# Tuning a nanobody against RimP

The target is RimP from Synechococcales, a bacterial factor that helps the small ribosomal subunit mature. The site is a helix and the exposed β-strand beside it, plus nearby loops.

Target sequence: MAHPPLEPIEALASATAQSLGFLMESVVLHSHRAPQALIVAVRKGDGSDVNLDDCASFSQAFGEALETGELLTGAYVLEITSPGLGDVLQQDRDFRSFRGFPVCVRQRDAKGGEIQREGTLLGRDADAVELNLRGRIQRIPRSDVLEVRLTSPSA

Starting nanobody: EVQLQASGGGFVQPGGSLRLSCAASGYILSRFGVGWFRQAPGKEREFVSAIGSSSSSNTYYADSVKGRFTISRDNSKNTVYLQMNSLRAEDTATYYCAPLLFGGGGIIAIFSNYWGQGTQVTVSS

Co-folded model of the target and the binder:
């Protein structure tokens, strides 16, 4: 079977994003799913993450344009997302809000390299990020932590 | 900060029932619908069901759950429910809920930064 043409859909997403002051980052079509899934990542014109109202505005305009252009046939789900940075924990409130969530911690090791650890976030205090790593509590000094990121269910 | 919190999972035998809850603010539910998604280890995320905002009557069910699952909302409790009946082993997954909007001719789902911790459903004899 021929794949649906992605290039016209990408062009339409980019044009729609631009008209609303957004930047289109990526488009992915999963035509094998039932319903098909069209995943579009957008950012604000200044490169910051879109909020929920922005996602709603884009999805309504883009969904209407897709229907008018008849670029997809059959049932589909349009997923609007903002790339990457929304799942990085940075502020103290992030570490309180996401206690009990799976995270991936990138950290400096003792030899100056990087390692990654996946576990359940227990929190962060002034000195360390605390992780439940397969039933063991690990405290990772904040000076060694490069990044803490939520583990996405879709990853 | 916008988060939807799923709860109500558990262990159940095949043929059993569970009701999942998705709690959100009244502000969110007045403007957005709610979609349910599930993911089992090693599998892609699957869209399960959706219900429109408080001003909409739209519902959606994936073919794999039609006739077994029912989505509903209780606006007085700011909660959307997924009643899961006649559960099967293949329904085992972590279930998540996220805000979405229905569009013309299609379903619009808005997810990635707004779902919270999922709730585990395990169907096993």
């Amino acid at each position: 079977m021929a794949h649906p043409p992605l290039e016209p859909i990408e062009a339409l997403a980019s044009a729609t994003a631009q008209s609303l002051g957004f930047l289109m980052e990526s488009v992915v079509l999963h035509s094998h799913r039932a319903p098909q899934a069209l995943i579009v990542a957008v950012r604000k014109g200044d490169g910051s993450d879109v909020n929920l109202d922005d996602c709603a505005s884009f999805s309504q305009a883009f969904g209407e344009a897709l229907e008018t252009g008849e670029l997809l046939t059959g049932a589909y789900v349009l997923e609007i997302t903002s790339p990457g940075l929304g799942d990085v924990l940075q502020q103290d409130r992030d570490f309180r809000s996401f206690r009990g969530f799976p995270v991936c911690v990138r950290q400096r090791d003792a030899k100056g390299g990087e390692i990654q650890r996946e576990g359940t976030l227990l929190g962060r205090d002034a000195d360390a990020v605390e992780l439940n790593l397969r039933g063991r509590i690990q405290r990772i000094p904040r000076s060694d932590v490069l990044e803490v990121r939520l583990t996405s269910p879709s990853a | 900060e916008v988060q939807l919190q799923a709860s109500g999972g558990g262990f159940v035998q095949p043929g059993g029932s569970l009701r999942l809850s998705c709690a959100a603010s009244g502000y969110i539910l007045s403007r957005f619908g709610v979609g349910w998604f599930r993911q089992a280890p090693g599998k892609e995320r699957e869209f399960v069901s959706a219900i429109g905002s408080s001003s909409s009557s739209n519902t959606y069910y994936a073919d794999s759950v039609k006739g077994r699952f029912t989505i509903s909302r209780d606006n007085s409790k700011n909660t959307v429910y997924l009643q899961m009946n006649s559960l099967r082993a293949e329904d085992t997954a972590t279930y998540y809920c996220a805000p979405l909007l229905f569009g013309g001719g299609g379903i619009i789902a808005i997810f990635s930064n707004y779902w919270g911790q999922g709730t585990q459903v395990t169907v096993s004899s």

Numbering is sequential along each chain, not by antibody convention. All structures and binding verdicts here are computed rather than measured.

Initially, the nanobody's Phe32 (CDR1) and Pro99, Leu101 and Tyr114 (CDR3) cover target Leu52 and Ala56 on the helix. Its framework residues Glu44 and Arg45 form salt bridges with target Arg33 and Glu79. Every mutation is in the nanobody, and each mutant is compared with the baseline, the best design so far.

## The helix face and CDR3

It seems that p.Tyr27Phe with p.Leu101Gly, placed in the baseline, is unfavorable to predicted binding. The mutant has no reliable pose. Tyr27, in CDR1, only grazes target Asp53, whereas Leu101 rests on target Ala56. Glycine removes that nonpolar cover and loosens the loop, which may be the greater cost.

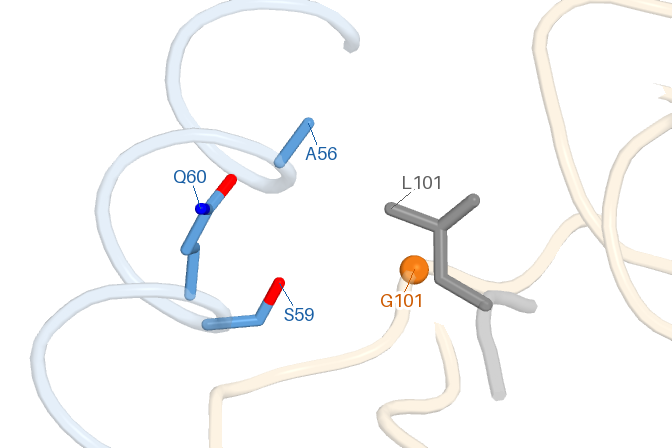
Close-up of p.Leu101Gly by target Ala56, Ser59 and Gln60, with the old side chain gray, the new orange and target residues blue. Only one of the repeated predictions is pictured each time, with dashes for its possible hydrogen bonds; the text counts only contacts that most of the models share.

Against RimP, p.Leu101Met, p.Gly104Phe and p.Ile110Leu make for an essentially unchanged predicted binder. Met101 still covers target Ala56, Phe104 reaches target Glu64, and Leu110 forms backbone hydrogen bonds with target Leu78 and Ile80. However, the pose shifts and framework Tyr60 leaves target Pro35, perhaps cancelling the gains. The baseline stays.

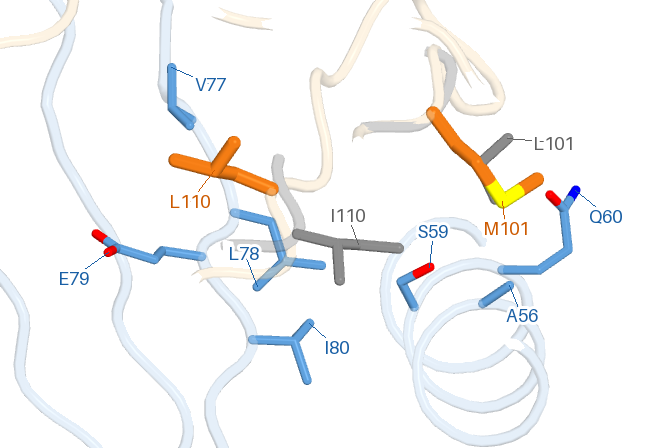
Here p.Ile110Leu and p.Leu101Met appear with target Ala56 and Val77 through Ile80.

For p.Tyr27Arg, p.Phe111Lys and p.Asn113Ser, the model expects binding to fall sharply. No credible complex emerges. The original residues only brush target Asp53, Ile80 and Ser82, respectively, so lost contacts explain little. Lysine's charge may be unwelcome beside the nonpolar isoleucine.

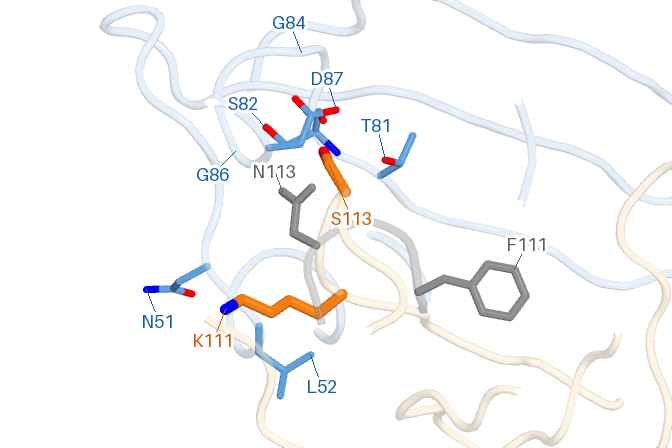
Overlaid on the baseline pose, p.Phe111Lys and p.Asn113Ser appear near target Leu52, Thr81 and Ser82.

Combining p.Ile107Val with p.Phe111Arg appears unfavorable to modelled binding. Again the pose is uncertain. Ile107 lightly touches target Tyr76 and Leu78, and valine offers less reach. Arginine, like lysine, brings charge to the position next to target Ile80.

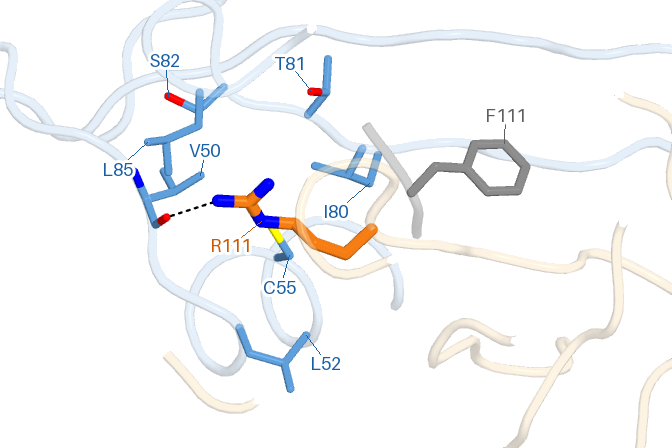
The p.Phe111Arg site is shown with target Leu52, Cys55 and Ile80.

## The strand edge and its flanks

The pair p.Ile108Met and p.Asn113Asp makes for a better predicted binder, and becomes the baseline. Both positions previously made only glancing contact. Now the pose shifts: Met108 lies against target Val77 and bonds backbone to backbone with target Leu78, while Asp113 hydrogen-bonds to target Thr81 and the backbone of Ser82. A carboxylate is a good acceptor for hydroxyl and amide donors, though either mutation could drive the gain.

In this baseline, framework Phe47 also reaches target Pro35, and Phe111 nestles among target Leu52, Cys55, Ala56, Ser59 and Ile80.

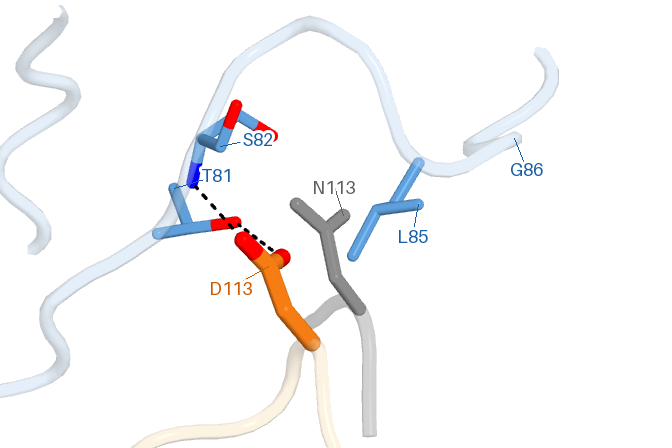
The p.Asn113Asp site is shown with target Thr81 and Ser82.

With p.Asp113Leu and p.Tyr114Ile, binding is expected to fall. Leu113 trades aspartate's hydrogen bonds for packing around target Leu52, Cys55 and Thr81. Ile114 has no lasting contact, whereas tyrosine both packs against target Leu52 and bonds to its backbone. In the shifted pose, nanobody Ser112 gains a backbone bond with target Ile80, apparently too little compensation.

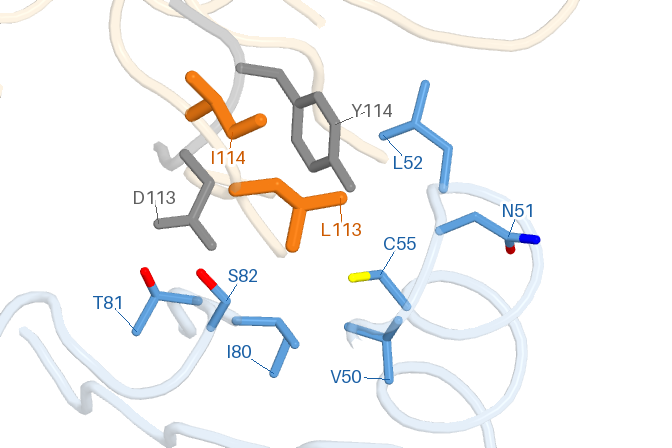
Here p.Asp113Leu and p.Tyr114Ile appear with target Leu52, Cys55, Thr81 and Ser82.

It seems that p.Phe32Asp with p.Gly105Glu is very unfavorable to predicted binding. No dependable pose remains. Aspartate replaces a ring covering target Leu52 and Ala56 with a negative charge near target Asp53. Gly105 skims target Glu67, so glutamate there could add further repulsion.

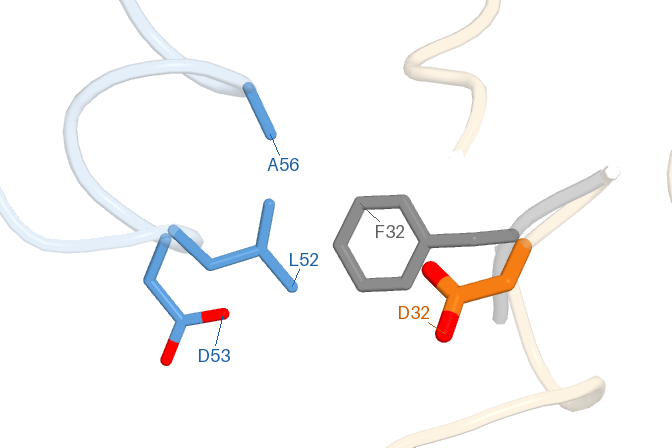
Overlaid on the baseline pose, p.Phe32Asp appears by target Leu52, Asp53 and Ala56.

Against RimP, p.Phe32Leu, p.Ser112Asn and p.Tyr114Ala make for a much worse predicted binder. The model cannot place it confidently. Two aromatic rings leave target Leu52 at once, plausibly uncovering that hydrophobic patch, and the serine that hydrogen-bonds to target Glu79 is replaced too.

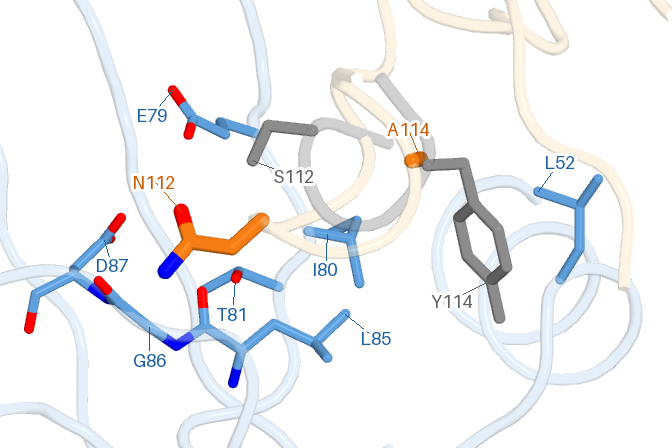
Overlaid on the baseline pose, p.Ser112Asn and p.Tyr114Ala appear near target Leu52, Glu79 and Thr81.

## Between helix and strand

For p.Phe111Arg with p.Asp113Asn, the model expects binding to drop steeply. The pose is unresolved. Arginine would bury a charge in the mostly nonpolar pocket between the target's helix and Ile80, while reverting to asparagine removes the carboxylate bonded to target Thr81 and Ser82.

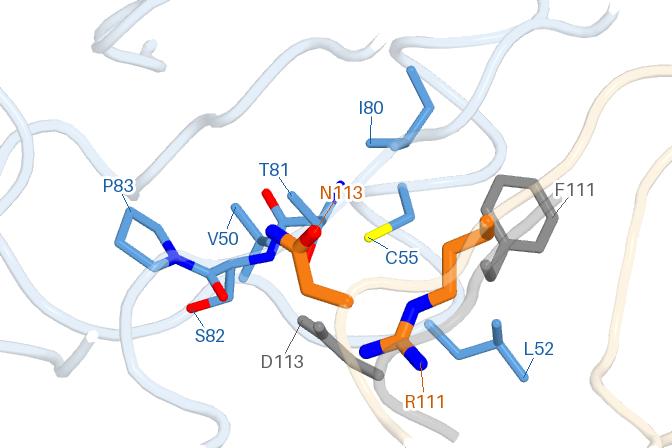
Overlaid on the baseline pose, p.Phe111Arg and p.Asp113Asn appear near target Leu52, Cys55, Ile80 and Ser82.

Placing p.Phe111Tyr and p.Asp113Thr in the baseline looks strongly unfavorable to computed binding. There is no trustworthy pose to inspect. Tyrosine keeps the ring, but the pocket may lack room or a partner for its hydroxyl. Threonine, branched and neutral, may not reproduce aspartate's bonds to target Thr81 and Ser82.

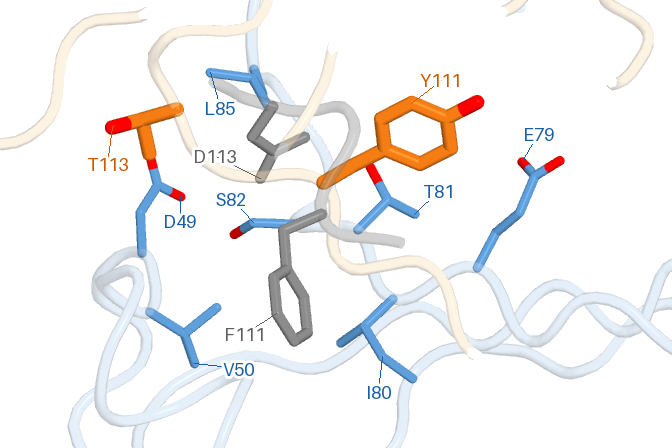
Here p.Phe111Tyr and p.Asp113Thr appear with target Ile80, Thr81 and Ser82.

Together, p.Leu101Val and p.Ile107Asn make for a worse predicted binder. The shorter Val101 loses target Ala56 and merely grazes Ser59. Asn107 keeps target Tyr76 and bonds to its backbone, but gives up isoleucine's contact with target Gly63. As the pose moves, Ser112 gains bonds to target Ile80 and Thr81, while Phe111 loses target Ser59. Thinner coverage of the helix seems to outweigh the new hydrogen bonds.

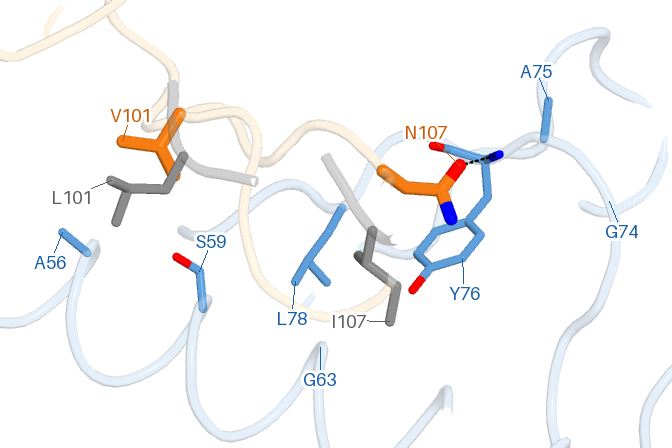
Here p.Ile107Asn and p.Leu101Val appear with target Ala56, Ser59, Gly63 and Tyr76.

With p.Phe111Arg, p.Ser112Gly and p.Tyr114Trp, binding is expected to fall a long way. No convincing complex forms. Arginine again replaces the pocket's ring, glycine removes the hydroxyl facing target Glu79, and tryptophan adds bulk at target Leu52. Arginine's earlier showings make it the leading suspect.

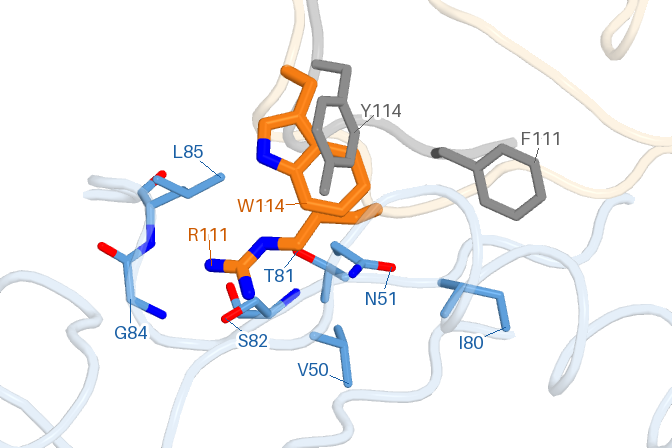
Overlaid on the baseline pose, p.Phe111Arg and p.Tyr114Trp appear near target Val50, Asn51 and Ile80.

It seems that p.Phe111Met with p.Asp113Glu is highly unfavorable to predicted binding. The pose cannot be trusted, although both swaps preserve the general chemistry. Shape may therefore matter: methionine lacks a flat ring to fill the pocket, and glutamate's extra carbon could overshoot target Thr81 and Ser82.

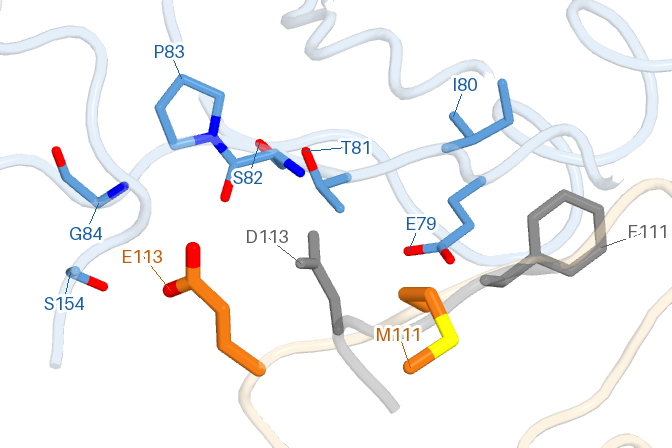
Here p.Phe111Met and p.Asp113Glu appear with target Ile80, Thr81 and Ser82.

## CDR1 and the strand contacts

Against RimP, p.Phe32Ile with p.Ser112Thr makes for a far worse predicted binder. It has no settled pose. Branched isoleucine may cover target Leu52 and Ala56 less well than a ring. Threonine keeps a hydroxyl but adds a methyl near target Glu79. This mutant alone cannot separate the two effects.

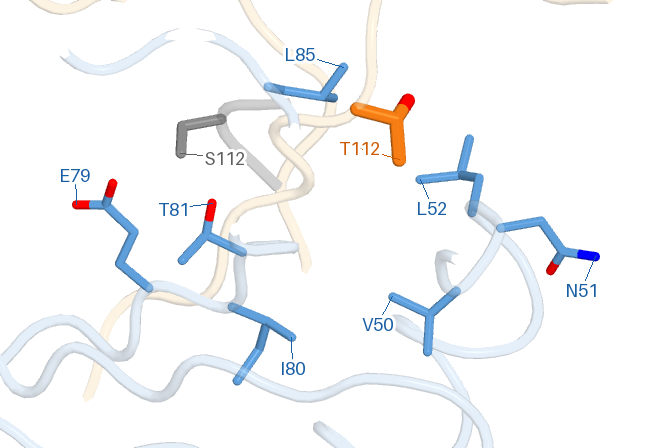
Overlaid on the baseline pose, p.Ser112Thr appears by target Glu79, Ile80 and Thr81.

For p.Ile107Leu, p.Ile110Val and p.Ser112Thr, the model expects binding to rise, and all three are carried forward. Leu107 touches the target less than isoleucine, only brushing Tyr76. Val110 retains packing against target Val77 and backbone bonds with Leu78 and Ile80. Thr112 still lies against target Glu79, but exchanges the hydrogen bond there for a backbone bond with Ile80.

Threonine and valine both favor β-strands, so they may steady the pairing, though no single mutation can be credited. Since Thr112 is tolerated here, Ile32 becomes the likelier culprit in the previous mutant.

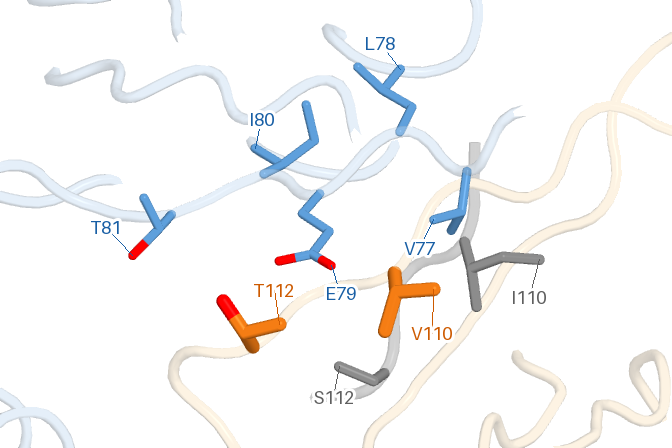
Here p.Ile110Val and p.Ser112Thr appear along target Val77 through Thr81.

Adding p.Leu29Phe and p.Phe32Tyr appears favorable to predicted binding, and this mutant becomes the baseline. Position 29 has no persistent target contact before or after. Tyr32 keeps the ring over target Leu52 and Ala56 and adds a hydrogen bond to Asp53. Nanobody Tyr27 gives up its own bond to that aspartate and, along with Val2, settles against target Leu52. Tyr32 offers the more direct explanation, but Phe29 could help by shaping CDR1.

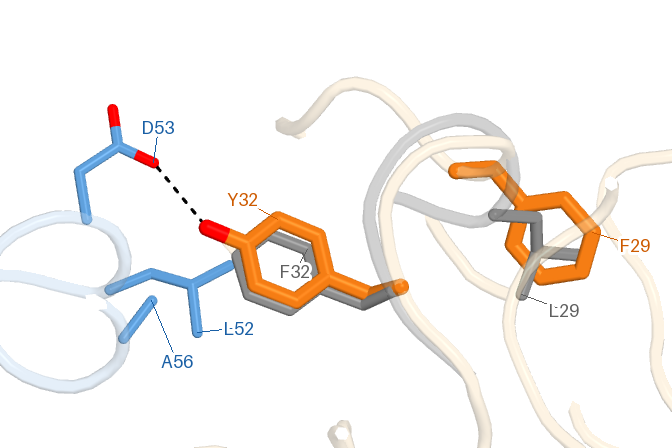
Here p.Phe32Tyr and p.Leu29Phe appear with target Leu52, Asp53 and Ala56.

The combination p.Met108Val, p.Phe111Val and p.Tyr114Val makes for a much worse predicted binder, so the baseline stands. No firm pose is found. Valine is probably too small to replace either the pocket's ring or the tyrosine on target Leu52. Met108 bonds to target Tyr76 and Leu78 through its backbone, so the effect there is harder to judge.

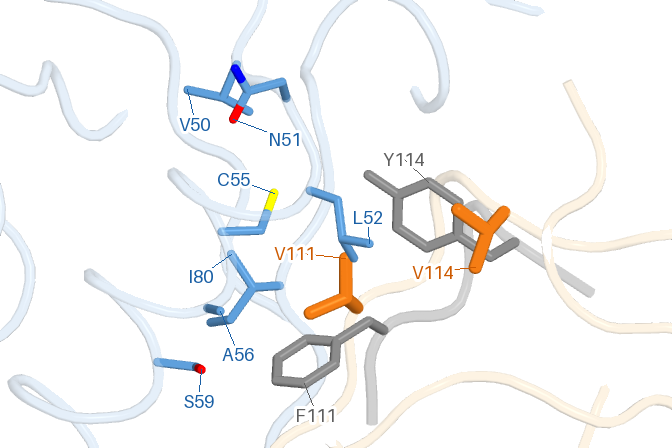
Here p.Phe111Val and p.Tyr114Val appear with target Leu52, Cys55, Ala56 and Ile80.

## What RimP wants from a binder

The best design carries p.Leu29Phe, p.Phe32Tyr, p.Ile107Leu, p.Ile108Met, p.Ile110Val, p.Ser112Thr and p.Asn113Asp. It has a confidently modelled interface and is predicted to bind far better than the start.

Final nanobody: EVQLQASGGGFVQPGGSLRLSCAASGYIFSRYGVGWFRQAPGKEREFVSAIGSSSSSNTYYADSVKGRFTISRDNSKNTVYLQMNSLRAEDTATYYCAPLLFGGGGLMAVFTDYWGQGTQVTVSS

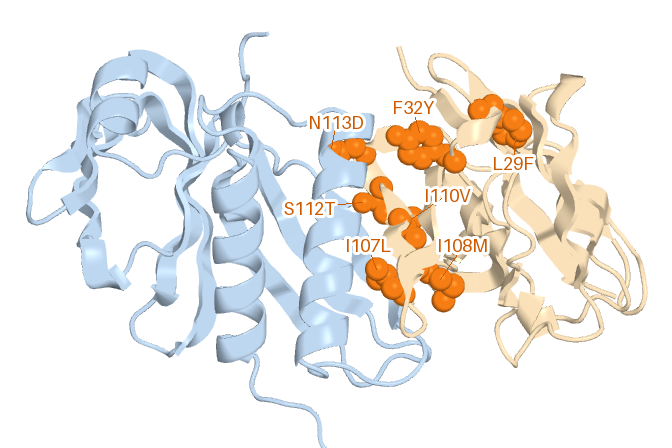
The whole final complex, with the target pale blue, the nanobody pale orange and changed side chains as orange spheres.

The predictions favor a CDR3 that pairs like a β-strand, with nanobody positions 106, 108, 110 and 112 bonding to the backbone of target Tyr76, Leu78 and Ile80. Methionine at 108, valine at 110 and threonine at 112 suit this arrangement. Phe111 fills the pocket between strand and helix, and the short carboxylate of Asp113 engages target Thr81 and Ser82.

Over target Leu52 and Ala56, they favor aromatic rings at nanobody positions 32 and 114, tyrosine in particular, and a long nonpolar side chain at 101. The framework's salt bridges to target Arg33 and Glu79, and its aromatic contacts with target Pro35 and Val77, complete the interface.

They argue against replacing Phe111, especially with a charged residue, dropping the rings at 32 or 114, shortening 101, or putting acids near target Asp53 and Glu67. Because every mutant combines several mutations, these position-by-position preferences remain inferences.